Burying exposed nonpolar side chains while accommodating the charged ones around them is the chemical problem posed by this site. It is a mostly helical surface, with leucine, valine and methionine close to glutamates and arginines, on an Asp23/Gls24 family envelope stress response protein from Chloroflexota.

Target sequence: MTDPIRPPGKTTIAPEVLVTIVRLTVLSVPGVSRLATNPTEVERFFNKNTSEGIKVSVEGNVAYADVYVVLKPDLNVREVGHSIQAQVTRAISEMVGMEVGRVNVHVEDIDYVAQAEA

Starting binder, a nanobody of 120 residues: QLQLVESGGGLVQPGGSLRLSCEASGFTPGEYIMAWYRQAPGKQRELVAFITSGGEIVYADSVKGRFTISRDNAKNTVYLQMNSLRPEDTAIYYCAKFTFSPPSHFQHYWGKGTPVTVSS

Predicted complex (target, then binder):
């Protein structure tokens, strides 16, 4: 009945799984243009818990995510941010079975280029 | 209607191999994230592997190098080739489809599972 103690190398989910799930989820949210260039290339090189625009960490069975996005213009930024948080939380809990502690959404820029060509 | 039907499970000795199949109907599996999960007695269901619509593949650390996920879009089938099986691989294996459906809901669908027992 009691779950085993936390094994460091026996966590059921590889960090790249979490990063991939978060990336796919964020890019599916209406209003998101692209992921930003944070965290830095050095951080990505040394840490499989990160990719362009995504940083994840795990403490026990609890996942944390920071996502850095560029949004489309003329949107309710707060509403899009909440949608990102909700969908990332749901995706992690449903696909991975982990508890989600915090999802921070960092809006780095607005992509006016798509609007200019209309 | 949408269905996922797993097959190919059975009893196998340690070190043996099995190939699981997941036949999809009601949708095109190449357009979605398709995954394999397993649930051992008394344990929570855990992710084994997934394949994205773009062909990106990810494995749990516990199965890397031993299991291979693949997809045949012409047959609407997703496979899990399991080699070098161990007793700890004993579980019911489930196929899953993931859909991101804004603005409504993240959704997923599961098959009924196919049991795999690794024992002498």
């Amino acid at each position: 009945m009691t779950d085993p103690i936390r094994p460091p190398g026996k966590t059921t989910i590889a960090p790249e799984v979490l990063v991939t799930i978060v990336r796919l989820t964020v890019l599916s949210v209406p209003g998101v243009s692209r992921l930003a260039t944070n965290p830095t290339e050095v951080e990505r090189f040394f840490n499989k818990n990160t990719s362009e625009g995504i940083k994840v960490s795990v403490e026990g069975n609890v996942a944390y995510a920071d996502v850095y996005v560029v949004l489309k213009p003329d949107l309710n930024v707060r509403e899009v941010g909440h949608s990102i948080q909700a969908q990332v939380t749901r995706a992690i809990s449903e696909m991975v079975g982990m508890e989600v502690g915090r999802v921070n959404v960092h809006v780095e820029d607005i992509d006016y280029v798509a609007q200019a060509e209309a | 209607q949408l269905q996922l039907v797993e097959s190919g499970g059975g009893l196998v000795q340690p070190g043996g191999s099995l190939r699981l199949s997941c036949e999809a109907s009601g949708f095109t599996p190449g357009e979605y994230i398709m995954a394999w999960y397993r649930q051992a007695p008394g344990k929570q269901r855990e992710l084994v592997a997934f394949i994205t619509s773009g062909g990106e593949i990810v494995y749990a650390d516990s199965v890397k190098g031993r299991f291979t996920i693949s997809r045949d879009n012409a047959k609407n089938t997703v496979y899990l080739q399991m080699n070098s099986l161990r007793p700890e691989d004993t579980a019911i294996y489930y196929c899953a489809k993931f859909t991101f459906s804004p603005p409504s809901h993240f959704q997923h669908y599961w098959g009924k599972g196919t049991p795999v027992t690794v024992s002498s």

Residues are numbered sequentially along each chain, not by an antibody convention. All structures and outcomes here are model predictions, and none was tested experimentally.

At the start, binder I33 in CDR1 rested on target L24. In CDR2, F50, T52 and V58 covered target V17, T20, I21 and L24, while E56 formed a salt bridge with target R23. Framework Y37 and the CDR3 residues F98 and F106 converged on target M95, and binder F100 lay against target T25, S28 and A91. Each variant was built on the current lead, initially this starting design.

Once P102L was introduced, the binder was predicted to hold the target more loosely. The CDR3 proline had rested against target P30, and the leucine variant could not be placed reliably. Proline restricts its own backbone, so the replacement may have loosened the loop. It was not kept.

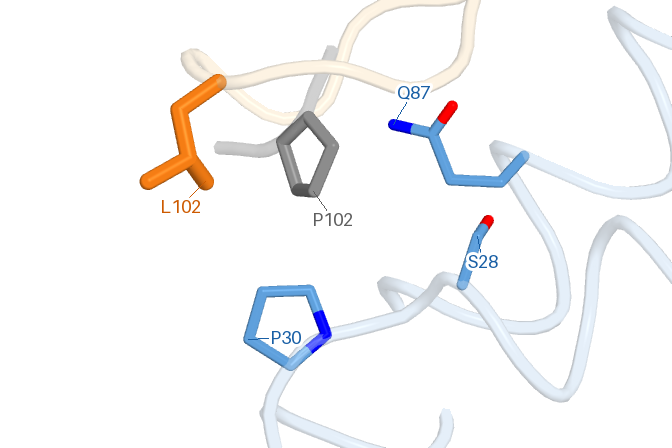
P102L near target S28, P30 and Q87, with the old side chain in gray, the new one in orange and target residues in blue. Each close-up shows one of several predicted models, with close polar atoms joined by dashes; the text goes by what most predictions agree on, which may be fewer bonds.

F98K with P102M, set against the current lead, gave weaker predicted binding. The original residues had contacted target M95 and P30, respectively, and the variant's binding geometry was uncertain. A charge beside methionine and the loss of proline were both plausible costs. Neither replacement was retained.

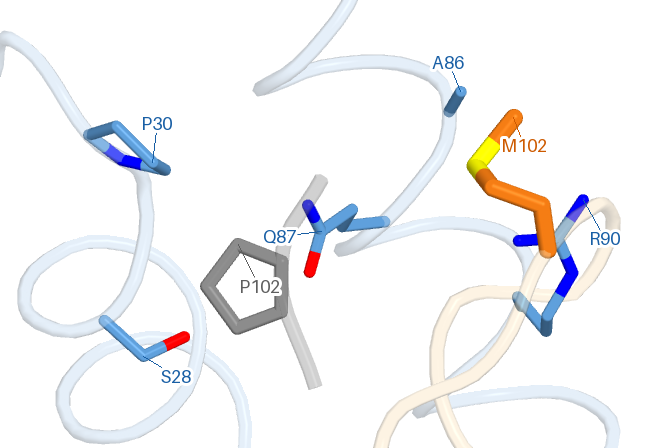
P102M, overlaid on the earlier pose, near target S28, P30, Q87 and R90.

E56R and F106I were evaluated together, and the result was a looser binder in the model. Binder E56 had paired with target R23, while F106 had spread across target R90, A91, E94 and M95. No dependable pose emerged. Repulsion between arginines was a reasonable suspect, but it could not be separated from the loss of the ring. The starting design remained the current lead.

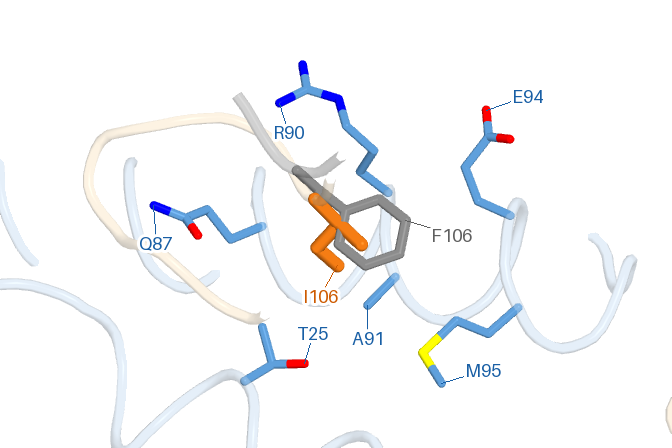
F106I, overlaid on the earlier pose, among target R90, A91, E94 and M95.

The complex carrying V58H and H105G was predicted to be far tighter than that of the current lead. Histidine lay against target V17 as valine had, and G105 grazed target S28 and Q87, where H105 had made no lasting contact. The binder shifted, bringing its E31 and F100 onto target L24 and its P102 onto target S28. It gave up the salt bridge from K64 to target E16 and the packing of H108 on target E94. Glycine may have let CDR3 settle differently, although neither replacement was tested alone. This variant became the current lead.

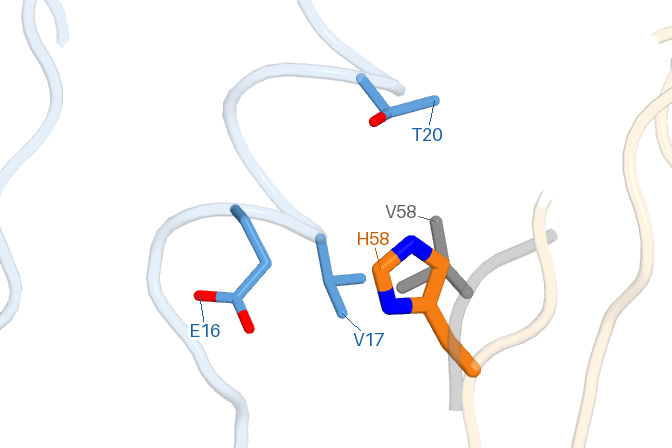
V58H beside target E16, V17 and T20.

For the H108L variant, the modelled interface bound far worse. In the current lead, H108 formed a hydrogen bond with target R90, which a leucine side chain cannot do. The variant had no trustworthy pose, but a nonpolar group probably suited this charged edge poorly. Histidine stayed.

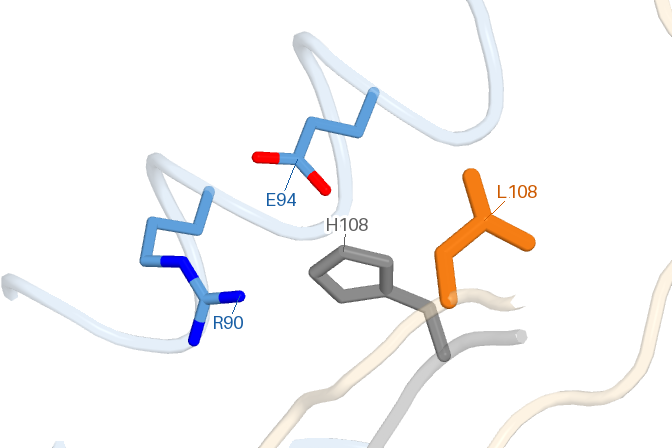
H108L beside target R90 and E94.

Under I33V and H58F, the computed affinity moved downward. Binder I33 had packed against target L24 and M95, and the shorter valine only brushed them. Phenylalanine still covered target V17, but the pose moved, separating binder E31 from target L24 and breaking the backbone hydrogen bond from F106 to target Q87. Thinner packing at position 33 was one possible cause. The pair was set aside.

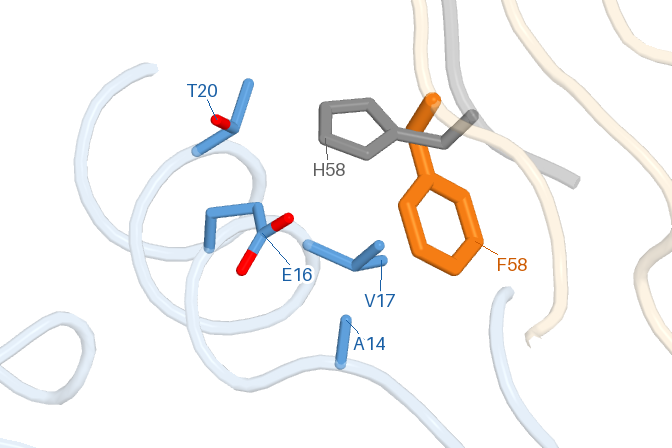
H58F near target A14, E16, V17 and T20.

Once F98K and H108Y were in place, the binder was expected to bind far more loosely. The replacements removed the ring lying on target M95 and the histidine bonded to target R90, and the model found no convincing arrangement. Both variants containing K98 had now lost ground, suggesting that charge was unwelcome there, though each carried another change. The current lead stood.

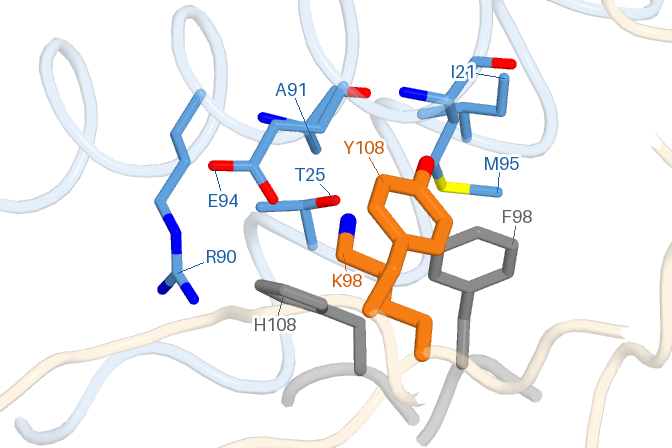
F98K and H108Y, overlaid on the earlier pose, with target R90, E94 and M95.

I33D with H58G, compared with the current lead, was much weaker by prediction. Aspartate put a charge where isoleucine had met the nonpolar target L24 and M95, and glycine removed the side chain covering target V17. Either could have been costly, and the structure was too uncertain to say more. Both were dropped.

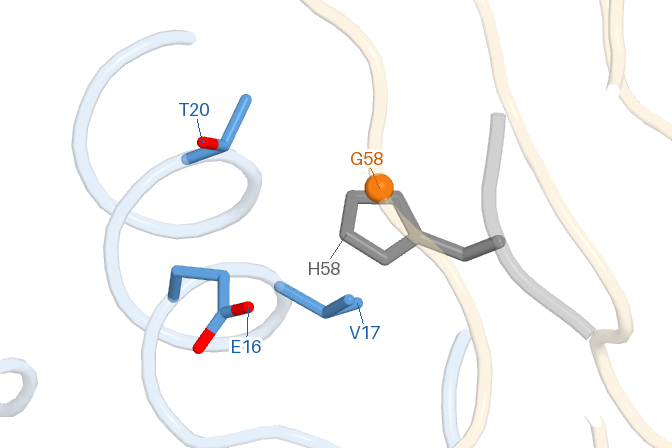
H58G beside target E16, V17 and T20.

F98Y and F100Y were assessed as a pair, and the resulting binder was computed to be far looser. Binder F98 had contacted target M95, and F100 had contacted target L24, T25 and M95. Tyrosine adds only a hydroxyl, but that group needs space and a hydrogen-bond partner, which this largely nonpolar patch may not have offered. Without a reliable pose this remained an inference, and both phenylalanines were kept.

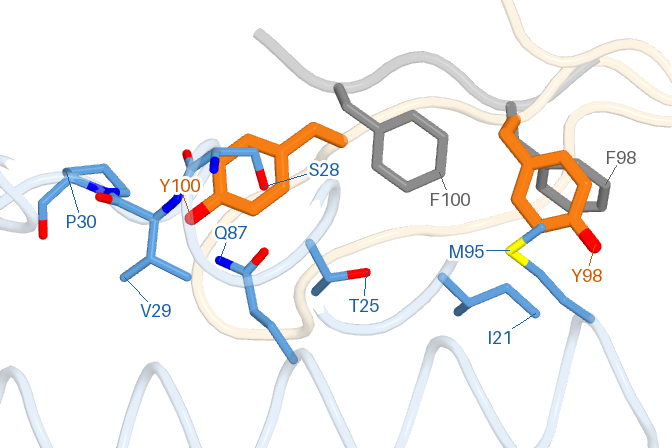
F100Y and F98Y, overlaid on the earlier pose, near target I21, T25, S28 and M95.

The complex with F100I alone was modelled as far less tight than that of the current lead. Isoleucine still met target L24 and T25, but touched S28 in place of M95. The binder shifted, and its E31 left target L24. This single replacement suggested that hydrophobicity was not enough, and that the reach and flat shape of the ring mattered. It was not carried forward.

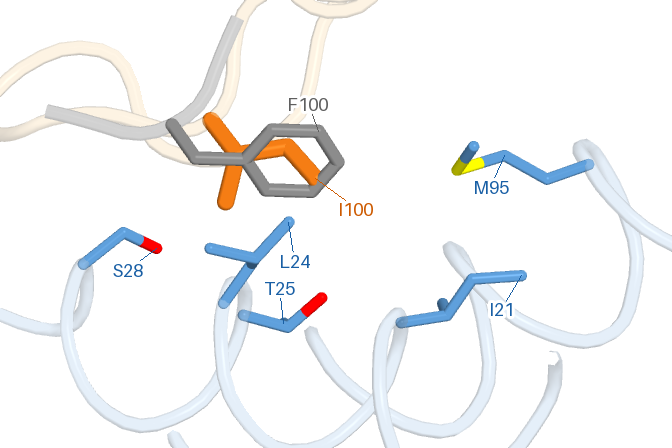
F100I among target I21, L24, T25, S28 and M95.

For the variant with P29S and T99I, the interface was predicted to bind better. Neither binder position, 29 in CDR1 or 99 in CDR3, made steady contact with the target before or after, so the contacts did not explain the gain. Both replacements entered the current lead.

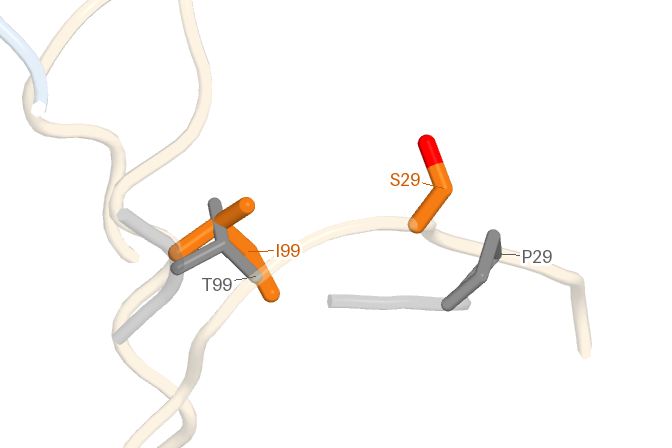
P29S and T99I, with no target residue close enough to be drawn.

Under F106S, the predicted affinity hardly moved. Serine gave up the ring's packing on target R90, A91, E94 and M95 and the backbone hydrogen bond to target Q87, but preserved the one to R90. Binder H108 gained contact with target M95 as I33 lost it. The ring thus seemed more dispensable than its broad contact implied, perhaps because neighbours compensated. The current lead kept F106.

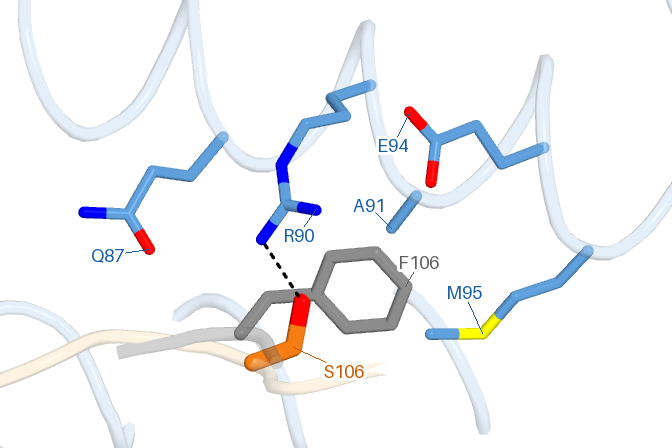
F106S beside target Q87, R90, A91, E94 and M95.

Once I99T was made, the binder gripped the target more tightly in the model. Position 99 again had no lasting target contact, and binder F100 lost its contact with target M95, neither of which accounted for the improvement. Restoring threonine left P29S as the only change from the V58H and H105G design, which pointed to serine as the helpful member of the earlier pair, possibly through the shape of CDR1. This variant became the current lead.

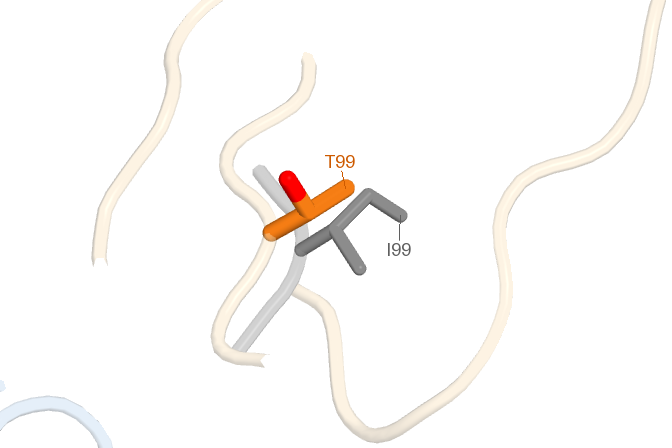
I99T, with no target residue near enough to appear.

F98Y with F100I, ranked against the current lead, gave much weaker computed binding. Tyrosine still lay on target M95, while isoleucine kept target L24 but exchanged T25 for S28. The pose shifted, and binder F106 lost its backbone hydrogen bond to target Q87. F100I had already been damaging alone, so the tyrosine's share was unclear. Neither was kept.

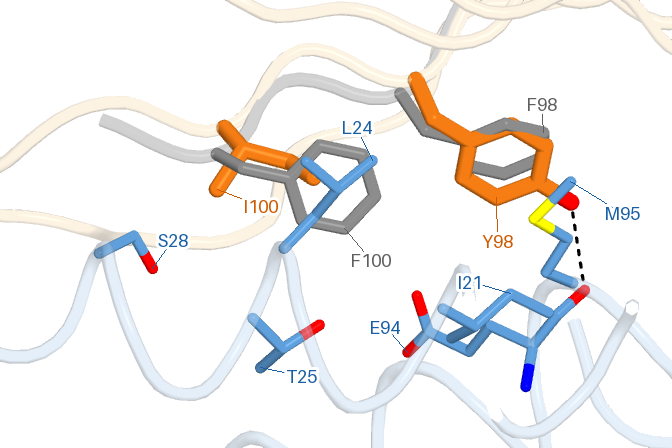
F100I and F98Y near target L24, T25, S28 and M95.

F98I and S104Y were examined together, and the resulting binder was predicted to be far looser. Binder F98 had rested on target M95, whereas S104 had only skimmed target Q87. The variant could not be positioned with confidence. Losing the ring at 98 and adding bulk at 104 were both possible causes, and the current lead was unchanged.

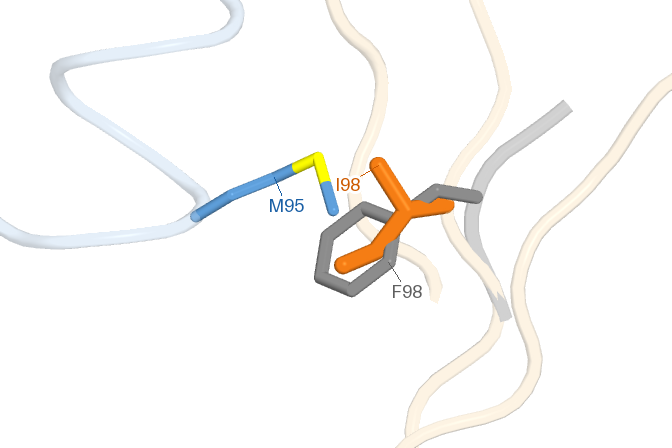
F98I, overlaid on the earlier pose, beside target M95.

The complex with E31P and H108S was computed to be tighter than that of the current lead. By this stage H108 only grazed target R90 and E94, and serine replaced that light contact with a hydrogen bond to E94. Proline at 31 touched target L24 less than glutamate had. A small hydroxyl donor suits a carboxylate, and proline may have stiffened CDR1, but their contributions were not separated. Both joined the current lead.

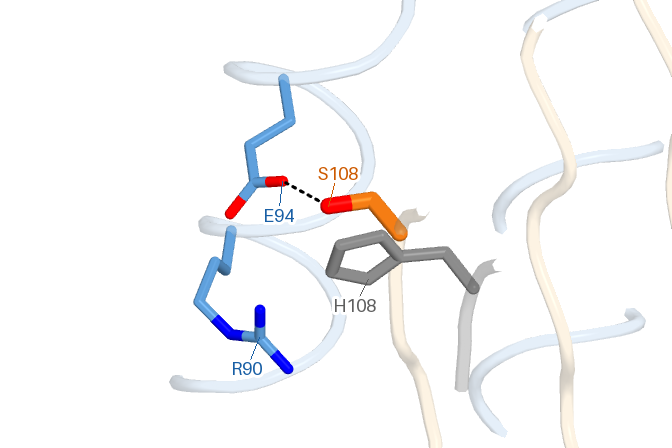
H108S beside target R90 and E94.

For the variant with P102K and S104R, the modelled interface bound about as well as before. Lysine kept proline's contact with target S28, extended over target V29 and P30, and formed a hydrogen bond to the backbone of target V32. It also approached target K72, whose like charge may have offset those gains. Arginine at 104 merely brushed target Q87, as serine had. The pair was not adopted.

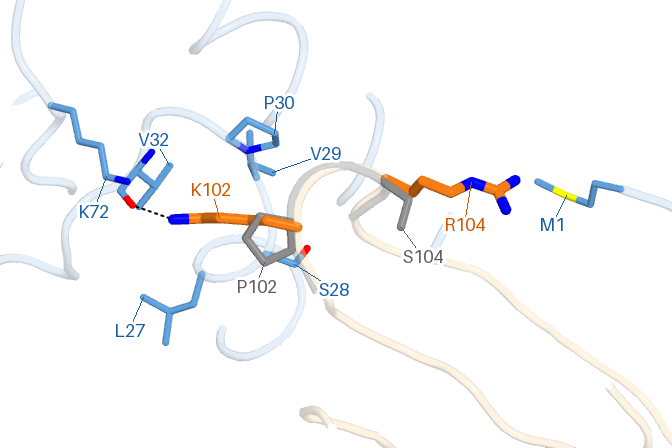
P102K and S104R with target S28, V29, P30, V32 and K72.

The best design overall carried P29S, E31P, V58H, H105G and H108S. It was predicted to bind far better than the start, and its interface was modelled with confidence.

Final sequence: QLQLVESGGGLVQPGGSLRLSCEASGFTSGPYIMAWYRQAPGKQRELVAFITSGGEIHYADSVKGRFTISRDNAKNTVYLQMNSLRPEDTAIYYCAKFTFSPPSGFQSYWGKGTPVTVSS

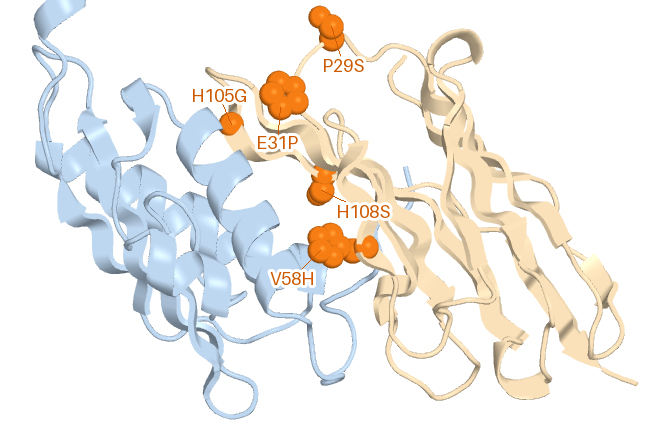
The final complex, with the target in pale blue, the binder in pale orange and side chains that differ from the start as orange spheres.

Against this target, the predictions favored a nonpolar centre, with binder I33 on target L24 and M95, F98 on target M95, and F100 on target L24 and T25. The evidence for phenylalanine was clearest at 100, since positions 33 and 98 were only changed in pairs. Binder Y37 on target M95 and F50 on target V17 and T20 completed this surface but were never varied.

Around that centre, the favored design placed polar side chains: binder E56 paired with target R23, H58 over target V17, and S108 bonded to target E94. It also carried S29, P31 and G105, which made little or no contact and may have acted through loop shape. Position 106 tolerated serine with a backbone hydrogen bond preserved, and 102 tolerated lysine alongside R104. The predictions argued directly against isoleucine at 100 and leucine at 102 or 108. Less directly, through paired replacements, they argued against shrinking or charging position 33, replacing F98, adding a hydroxyl to F100, reversing the charge at 56, or removing the side chain at 58.